How does a small helical protein hold on to a surface that is partly oily and partly charged? The site here lies on SCY1-like protein 2 from Araneoidea spiders, in what may be a single domain. Its helices present nonpolar and aromatic side chains such as L109, L112, M116, L129, Y133 and F136 among the charges of E110, D113, K125 and E137. Covering the first group releases water, while burying the second is costly without a polar partner.

The target sequence: MQIKFFMEPAVHALQYLDVIQMKDSTHKSHFYHSLQGTLFSIPKKLWFQHVLPSLKTELQSPEVLAAALQPLLFMIEESTVEEYQNEILPVFRTVFSMPKSVQATVTLLENLDIIMKKTPKSDIKADVLPMLYSAFESTTPQIQVTKSY

The starting binder: MKKLEKGVELLFKFFKEEIKSDKEKKKFDEAIEEVKEILKDEYSEDKIEILIKLLKKAAKLAKKV

Here is the predicted structure of the unmutated complex.
């Protein structure tokens, strides 16, 4: 048996997350889109112990929320229901009250089947649906909606 | 595009379960057809905005339950 310590991309991603708060929004968005591919290389234990805590603070920034949702939703898809409800859902709940751009709203809709499959039905009605109603009311087009990555 | 269509269909399923009035269900079905027409076309910022407005309209029908 060989246990890989950290693959080179995984180490770079974790180091980047340590200083993510010092990066501008364009570099953060690029990183978050590339992070999805790198998460395959990061052990799940570190998703919950390192990646999620770093993402939690970033998910509070409306400017980067749409991009930060991508790795969050990937982790939701690849986690068990128990892992989602215990580790990820508390972080995801902090997003529910945030202002949502058109891009963030579309991203949530694109992944709604995963969210509804793994979220308890009572939480869907109490939290997820009201969050979507609010997003539809408050959605504002962003000047960079069409920006290529 | 398939992911967005799937998500919207799932959302409509939940919304429709909350609607009790046959009259409001009919209005909801009309809104669904408008959304389906939007989703057939290529995405543009204008069409995404129209989609959001239609989803807002559908959500209001569901909340009246």

The binder has 65 residues and meets the target with helices 1 and 3, so every residue numbered above 65 belongs to the target. Each mutant is built on, and compared with, the best design so far, called the template. All structures and changes in binding come from computation, and none has been checked by experiment.

What do E45L, L55P and K60P do together? In helix 3, L55 rests against the target's F136, while E45 grazes V145 and T146, and K60 grazes E137.

Prediction: Affinity is computed to fall, and the mutant cannot be placed reliably on the target. Proline lacks a backbone amide hydrogen, so the two prolines may disrupt the helix, though no mutation is tested alone.

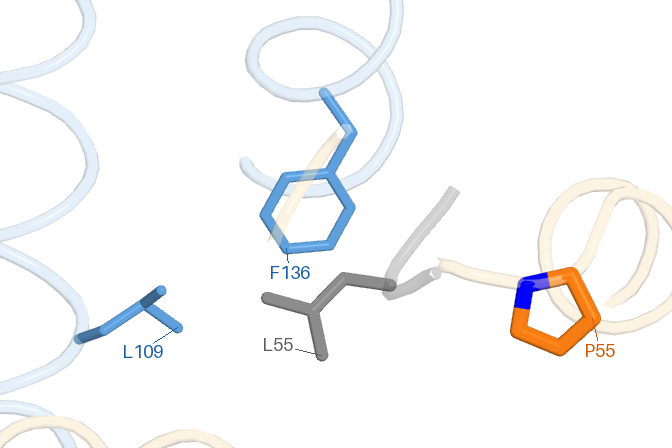
L55P overlaid on the template's pose near L109 and F136, with the old side chain gray, the new one orange and target residues blue. These views use one predicted model apiece and draw its polar contacts as dashes; the text counts only contacts that most of the models share.

What about G7N? This helix 1 glycine only brushes the target's L109 and L112.

Prediction: Predicted affinity is about unchanged, so the template stays. N7 hydrogen-bonds to D113 and the backbone of L109 and E110, and lies against L112. The binder's K3 gains a salt bridge to D113 as K6 loses its packing there. The new bonds may only repay the cost of stripping water from polar groups.

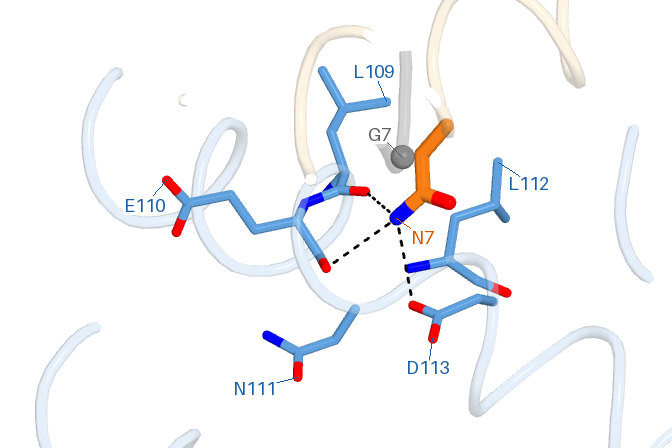
G7N beside target residues L109 to D113.

How does K63I fare? K63, near the end of helix 3, leans on the target's Y133.

Prediction: This is a better predicted binder and becomes the template. I63 keeps Y133 and reaches L129, while L10, L11 and F15 gain contacts with M116, L132 and L129, respectively. A branched hydrocarbon probably suits this nonpolar patch better than a charged lysine does.

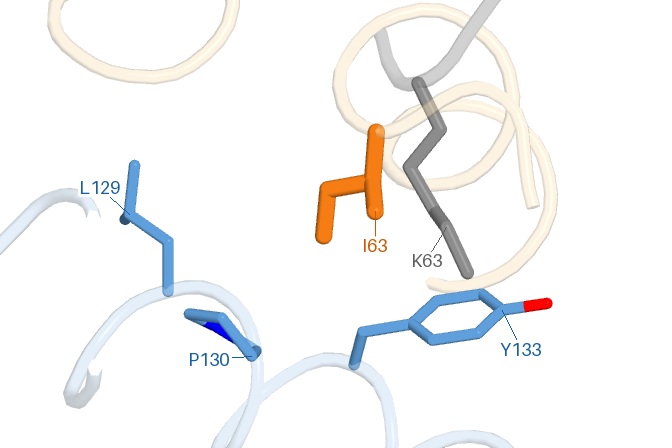
K63I with the target's L129, P130 and Y133.

What follows from L4F? Early in helix 1, L4 sits against the target's L109 and E110.

Prediction: Predicted affinity falls sharply. F4 keeps those partners and adds V106, so the contacts do not explain the loss. A rigid ring may fit this spot less comfortably than leucine.

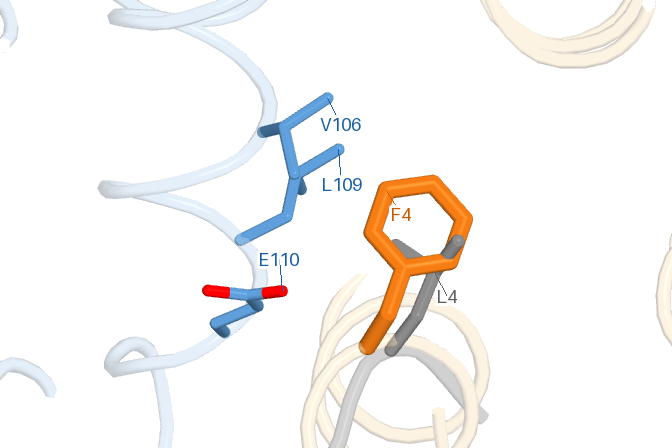
L4F with the target's V106, L109 and E110.

What if helix 1 takes K6E, F15H and E17D? F15 touches the target's L129 and F136; K6 and E17 have no lasting partners.

Prediction: The set is computed to be strongly unfavorable, with no dependable binding arrangement. Histidine may be too polar for this patch, and E6 could repel nearby D113, but the effects cannot be separated.

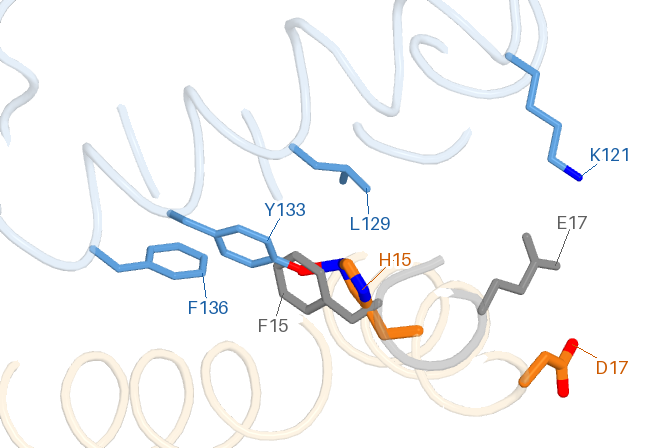
F15H and E17D with the target's K121, L129, Y133 and F136.

And F14M, F15N and E18V, in the same helix? F14 covers the target's M116, I124 and L129, F15 meets L129 and F136, and E18 forms a salt bridge with K125.

Prediction: A much weaker binder is expected. M14 keeps the old partners and adds L112, and N15 hydrogen-bonds to Y133, but V18 cannot pair with the charge of K125, and L11 leaves L112 and L132. The lost nonpolar cover and salt bridge plausibly outweigh the gains.

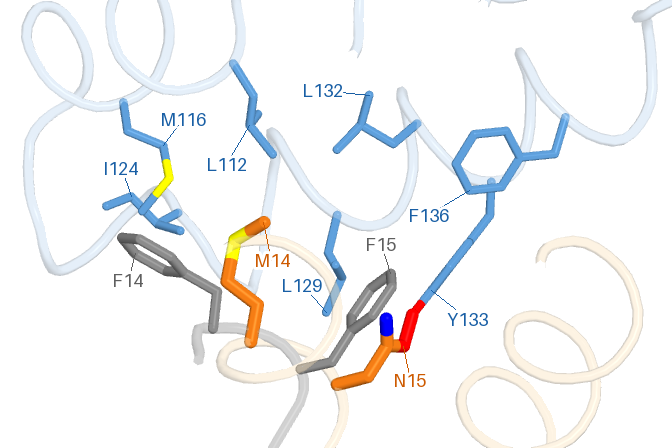
F14M and F15N with target residues including M116, I124, L129 and Y133.

What comes of G7E, E18W, I52N and K60M? G7 lies just within reach of the target's L109 and L112, E18 pairs with K125, I52 contacts V102, F136 and T139, and K60 touches Y133.

Prediction: These are expected to reduce affinity greatly, and the mutant's position is uncertain. Possible causes include an acid near E110 and D113, the missing salt bridge, and a polar amide facing F136.

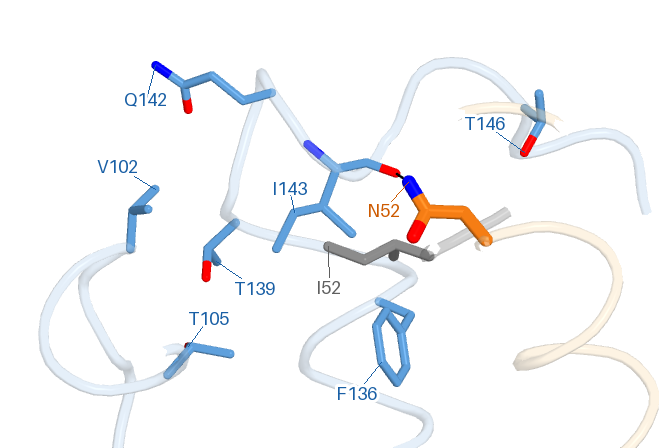
I52N with target residues including V102, T105, F136 and T139.

What does F15V do alone? The binder's ring lies against the target's L129 and F136.

Prediction: The mutant is a poorer predicted binder. V15 touches only Y133, L11 loses L132, and K60 loses Y133. Valine is nonpolar too, which suggests that position 15 needs size and reach as well.

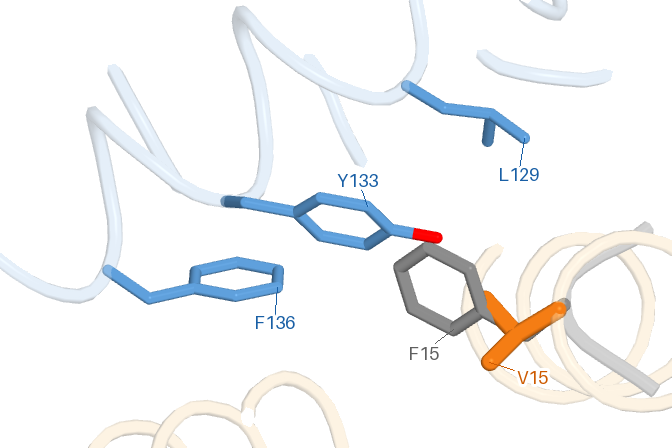
F15V with the target's L129, Y133 and F136.

How do L4P, G7A, L10Q and L11Q affect helix 1? L4 meets the target's L109 and E110, G7 skims L109 and L112, L10 touches D113 and M116, and L11 nestles among L112, L132 and F136.

Prediction: Computed affinity drops steeply, and no trustworthy complex emerges. The glutamines make a nonpolar face polar, and proline may distort the helix; any of these could contribute.

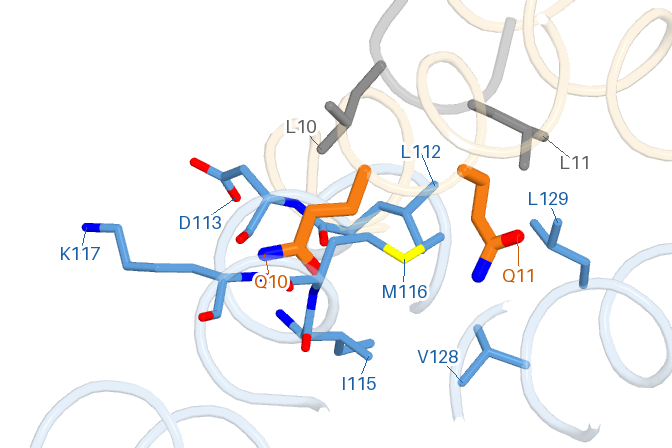
L10Q and L11Q overlaid on the template's pose near target residues including L112, D113, M116 and L129.

What happens with L4S, L11E and E49Y? L4 contacts the target's L109 and E110, L11 contacts L112, L132 and F136, and E49 in helix 3 touches P141.

Prediction: This is a far poorer predicted binder, without a well-defined placement. Burying a carboxylate among the nonpolar neighbors of position 11 is a likely penalty, and serine offers little cover for L109.

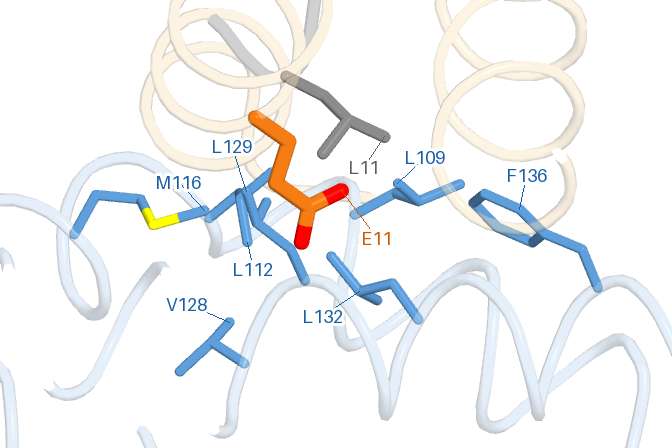
L11E overlaid on the template's pose near target residues including L112, L132 and F136.

Where do L4W, L11P and E17L lead? L4 lies by the target's L109 and E110, L11 by L112, L132 and F136, and E17 makes no consistent contact.

Prediction: They are computed to be highly unfavorable, leaving the binding mode unresolved. Proline probably disturbs the middle of helix 1, and tryptophan may share the difficulty of phenylalanine at position 4.

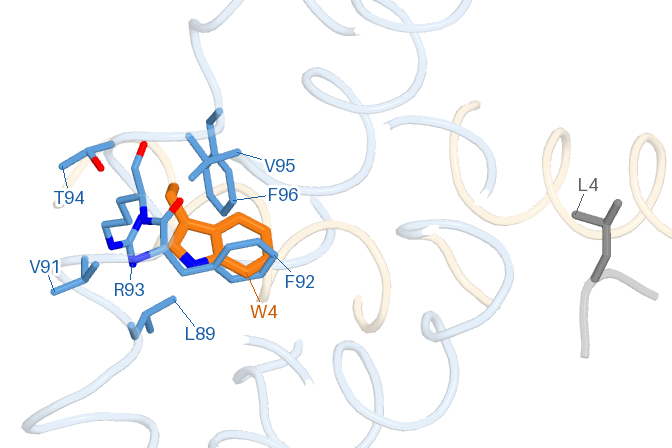
L4W overlaid on the template's pose, with target residues including L89, F92, R93 and F96.

What of K3L, L4I, E17D and L55Y? K3 touches the target's E110, L4 touches L109 and E110, E17 has no regular partner, and L55 meets F136.

Prediction: Predicted affinity falls a long way, and the mutant has no reliable position. Removing a positive charge beside E110 or crowding F136 with tyrosine could be responsible, as could the altered branching at position 4.

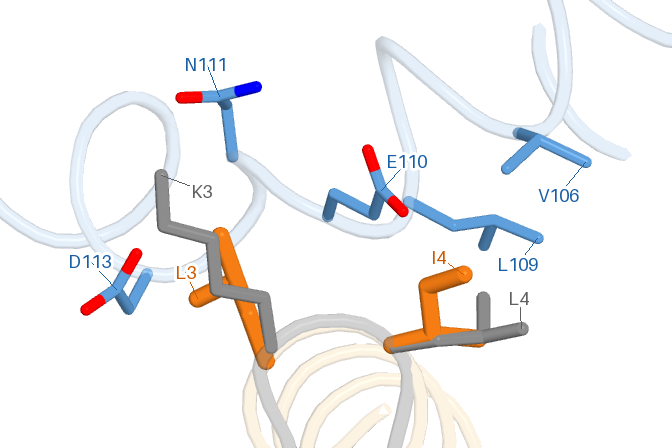
K3L and L4I overlaid on the template's pose near the target's V106, L109, E110, N111 and D113.

What is the effect of K3R, F14Y and E49L? K3 lies along the target's E110, F14 covers M116, I124 and L129, and E49 touches P141.

Prediction: The trio is expected to enhance affinity and is carried forward. R3 keeps E110 and hydrogen-bonds to N111, Y14 retains the ring's partners, and L49 takes up V102 as I52 lets it go. Arginine's extra hydrogen-bond donors and leucine's nonpolar surface may both help, but credit belongs to the group.

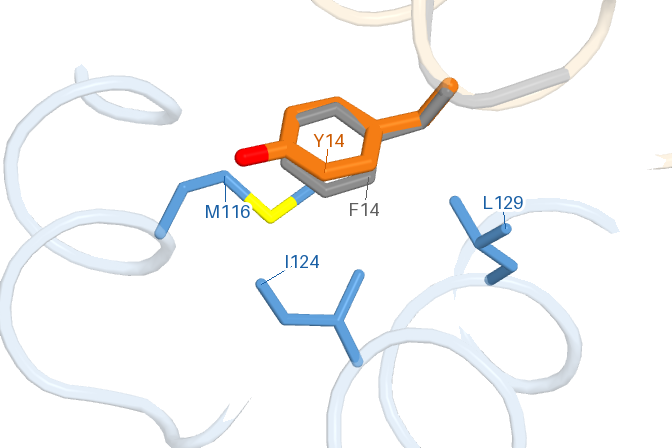
F14Y with the target's M116, I124 and L129.

How does the template respond to L4N, L11V, Y14Q and Y43F? L4 adjoins the target's L109 and E110, L11 adjoins L112, L132 and F136, and Y14 spans M116, I124 and L129. Y43, in a loop, has no persistent contact.

Prediction: The mutant is expected to be a far weaker binder, and its docking is uncertain. The three helix 1 side chains become smaller or more polar, probably eroding the nonpolar face.

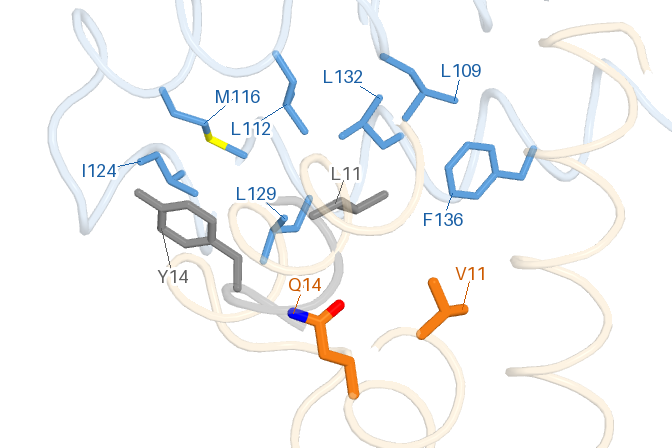
L11V and Y14Q overlaid on the template's pose near target residues including L112, M116, I124 and F136.

What about Y14W, L49F and I52V? Y14 rests on the target's M116, I124 and L129, L49 on V102, and I52 on T105, F136 and T139.

Prediction: Predicted affinity falls substantially. W14 adds K121 and K125, F49 shifts to P141, V52 loses T105, and L10 loses L112. The bigger rings and shorter valine may upset the fit, despite tryptophan's wider reach.

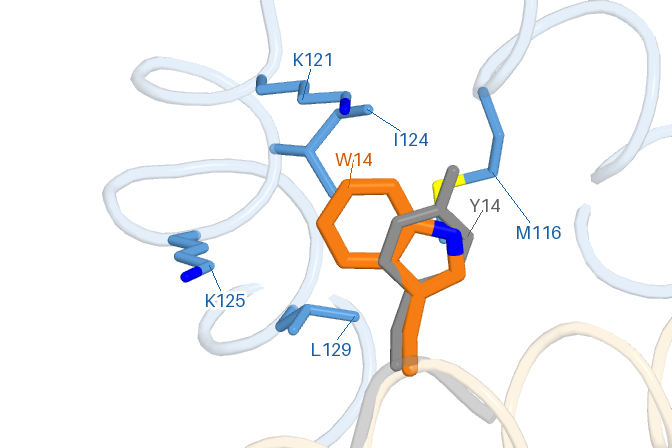
Y14W with the target's M116, K121, I124, K125 and L129.

What do R3K, L4K and I63M bring? R3 touches the target's E110 and hydrogen-bonds to N111, L4 meets L109 and E110, and I63 meets L129.

Prediction: The combination is computed to be very unfavorable. K3 has no stable partner, K4 keeps only E110, and M63 moves to K125. Although K56 gains a salt bridge to E137, L10, L11 and Y14 each lose nonpolar contact, suggesting that helix 1 sits less snugly.

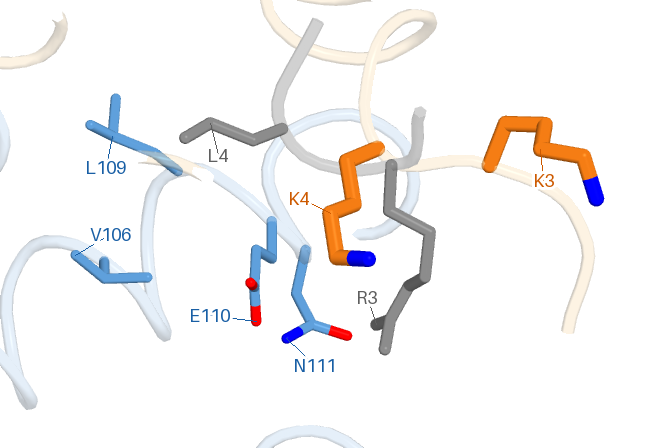
R3K and L4K with the target's V106, L109, E110 and N111.

How does L10M compare? In helix 1, L10 lies against the target's L112, D113 and M116.

Prediction: Computed affinity holds roughly level, and the template is kept. M10 has the same partners, and L55 gains L109. Methionine and leucine, similar in size and both nonpolar, seem interchangeable here.

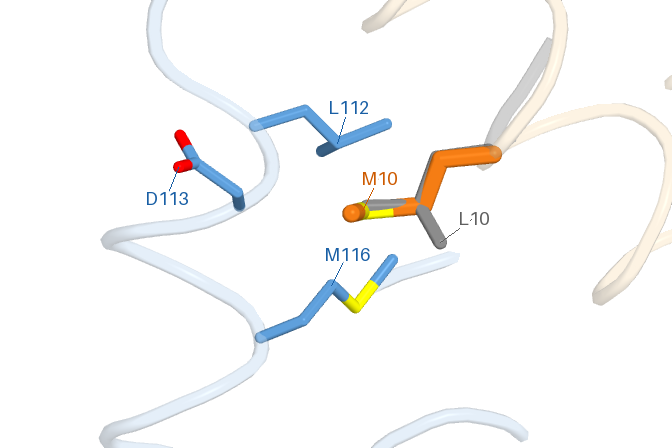
L10M with the target's L112, D113 and M116.

What if G7N and L10M come with A31D and V65N? G7 is in faint contact with the target's L109 and L112, and L10 touches L112, D113 and M116. A31 in helix 2 has no regular partner, and the terminal V65 touches Y133.

Prediction: Predicted affinity rises, and this mutant becomes the template. N7 again bonds to D113 and the backbone of L109 and E110, M10 keeps L112 and M116, and R3 gains a salt bridge to D113. Neither D31 nor N65 holds on to the target. G7N and L10M were each neutral alone, G7N on an earlier template, so the gain may reflect cooperation, perhaps with R3, or an indirect effect of the other two mutations.

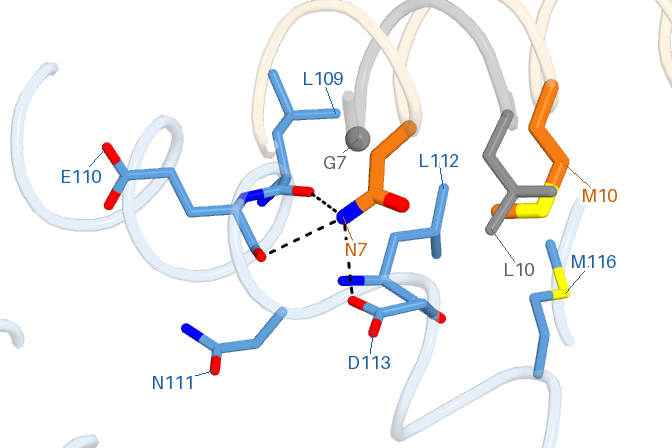
G7N and L10M with target residues L109 to D113 and M116.

What does E18Q do? The binder's E18 forms a salt bridge with the target's K125.

Prediction: No appreciable change in affinity is expected, and the template stands. Q18 only grazes K125, while Y14 gains a hydrogen bond to the K125 backbone; L11 loses F136 and Y14 loses M116. Either the salt bridge is worth little or the new bond compensates.

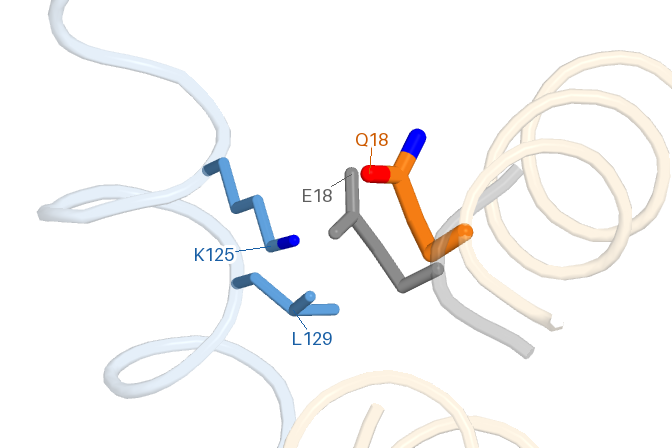
E18Q with the target's K125 and L129.

The best design overall carries K3R, G7N, L10M, F14Y, A31D, E49L, K63I and V65N. It is a far better predicted binder than the start, with a confidently modelled interface.

Its sequence: MKRLEKNVEMLFKYFKEEIKSDKEKKKFDEDIEEVKEILKDEYSEDKILILIKLLKKAAKLAIKN

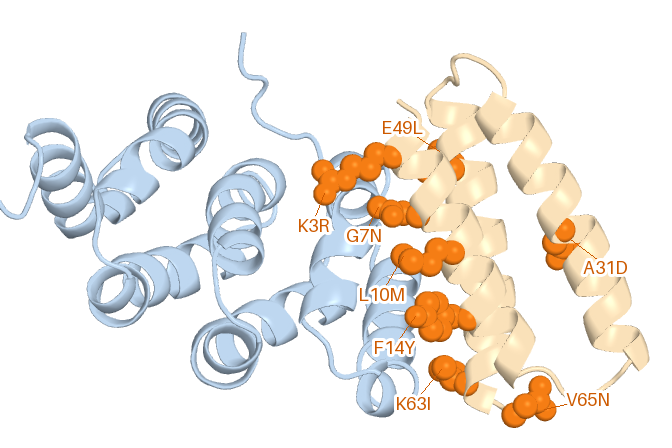
The final complex, with the target pale blue, the binder pale orange and the side chains that differ from the start as orange spheres.

So what does this target want? The predictions favor a continuous nonpolar face on helix 1: leucine at 4 against L109, leucine or methionine at 10, leucine at 11 among L112, L132 and F136, tyrosine or phenylalanine at 14 over M116 and I124, and phenylalanine at 15 by L129. On helix 3, they favor isoleucine over lysine at 63, and the best design keeps I52, L55 and A59 around F136, with L49 by P141.

Polar groups appear to fit at the rim, where R3 and N7 engage the target from L109 to D113 and K56 pairs with E137, while the charge at 18 seems optional. The predictions argue against phenylalanine at 4 and valine at 15. With less certainty, since these changes came in groups, they also discourage prolines in the contacting helices, polar or charged side chains at 4, 11, 15 and 52, and adding bulk merely to touch more of the target.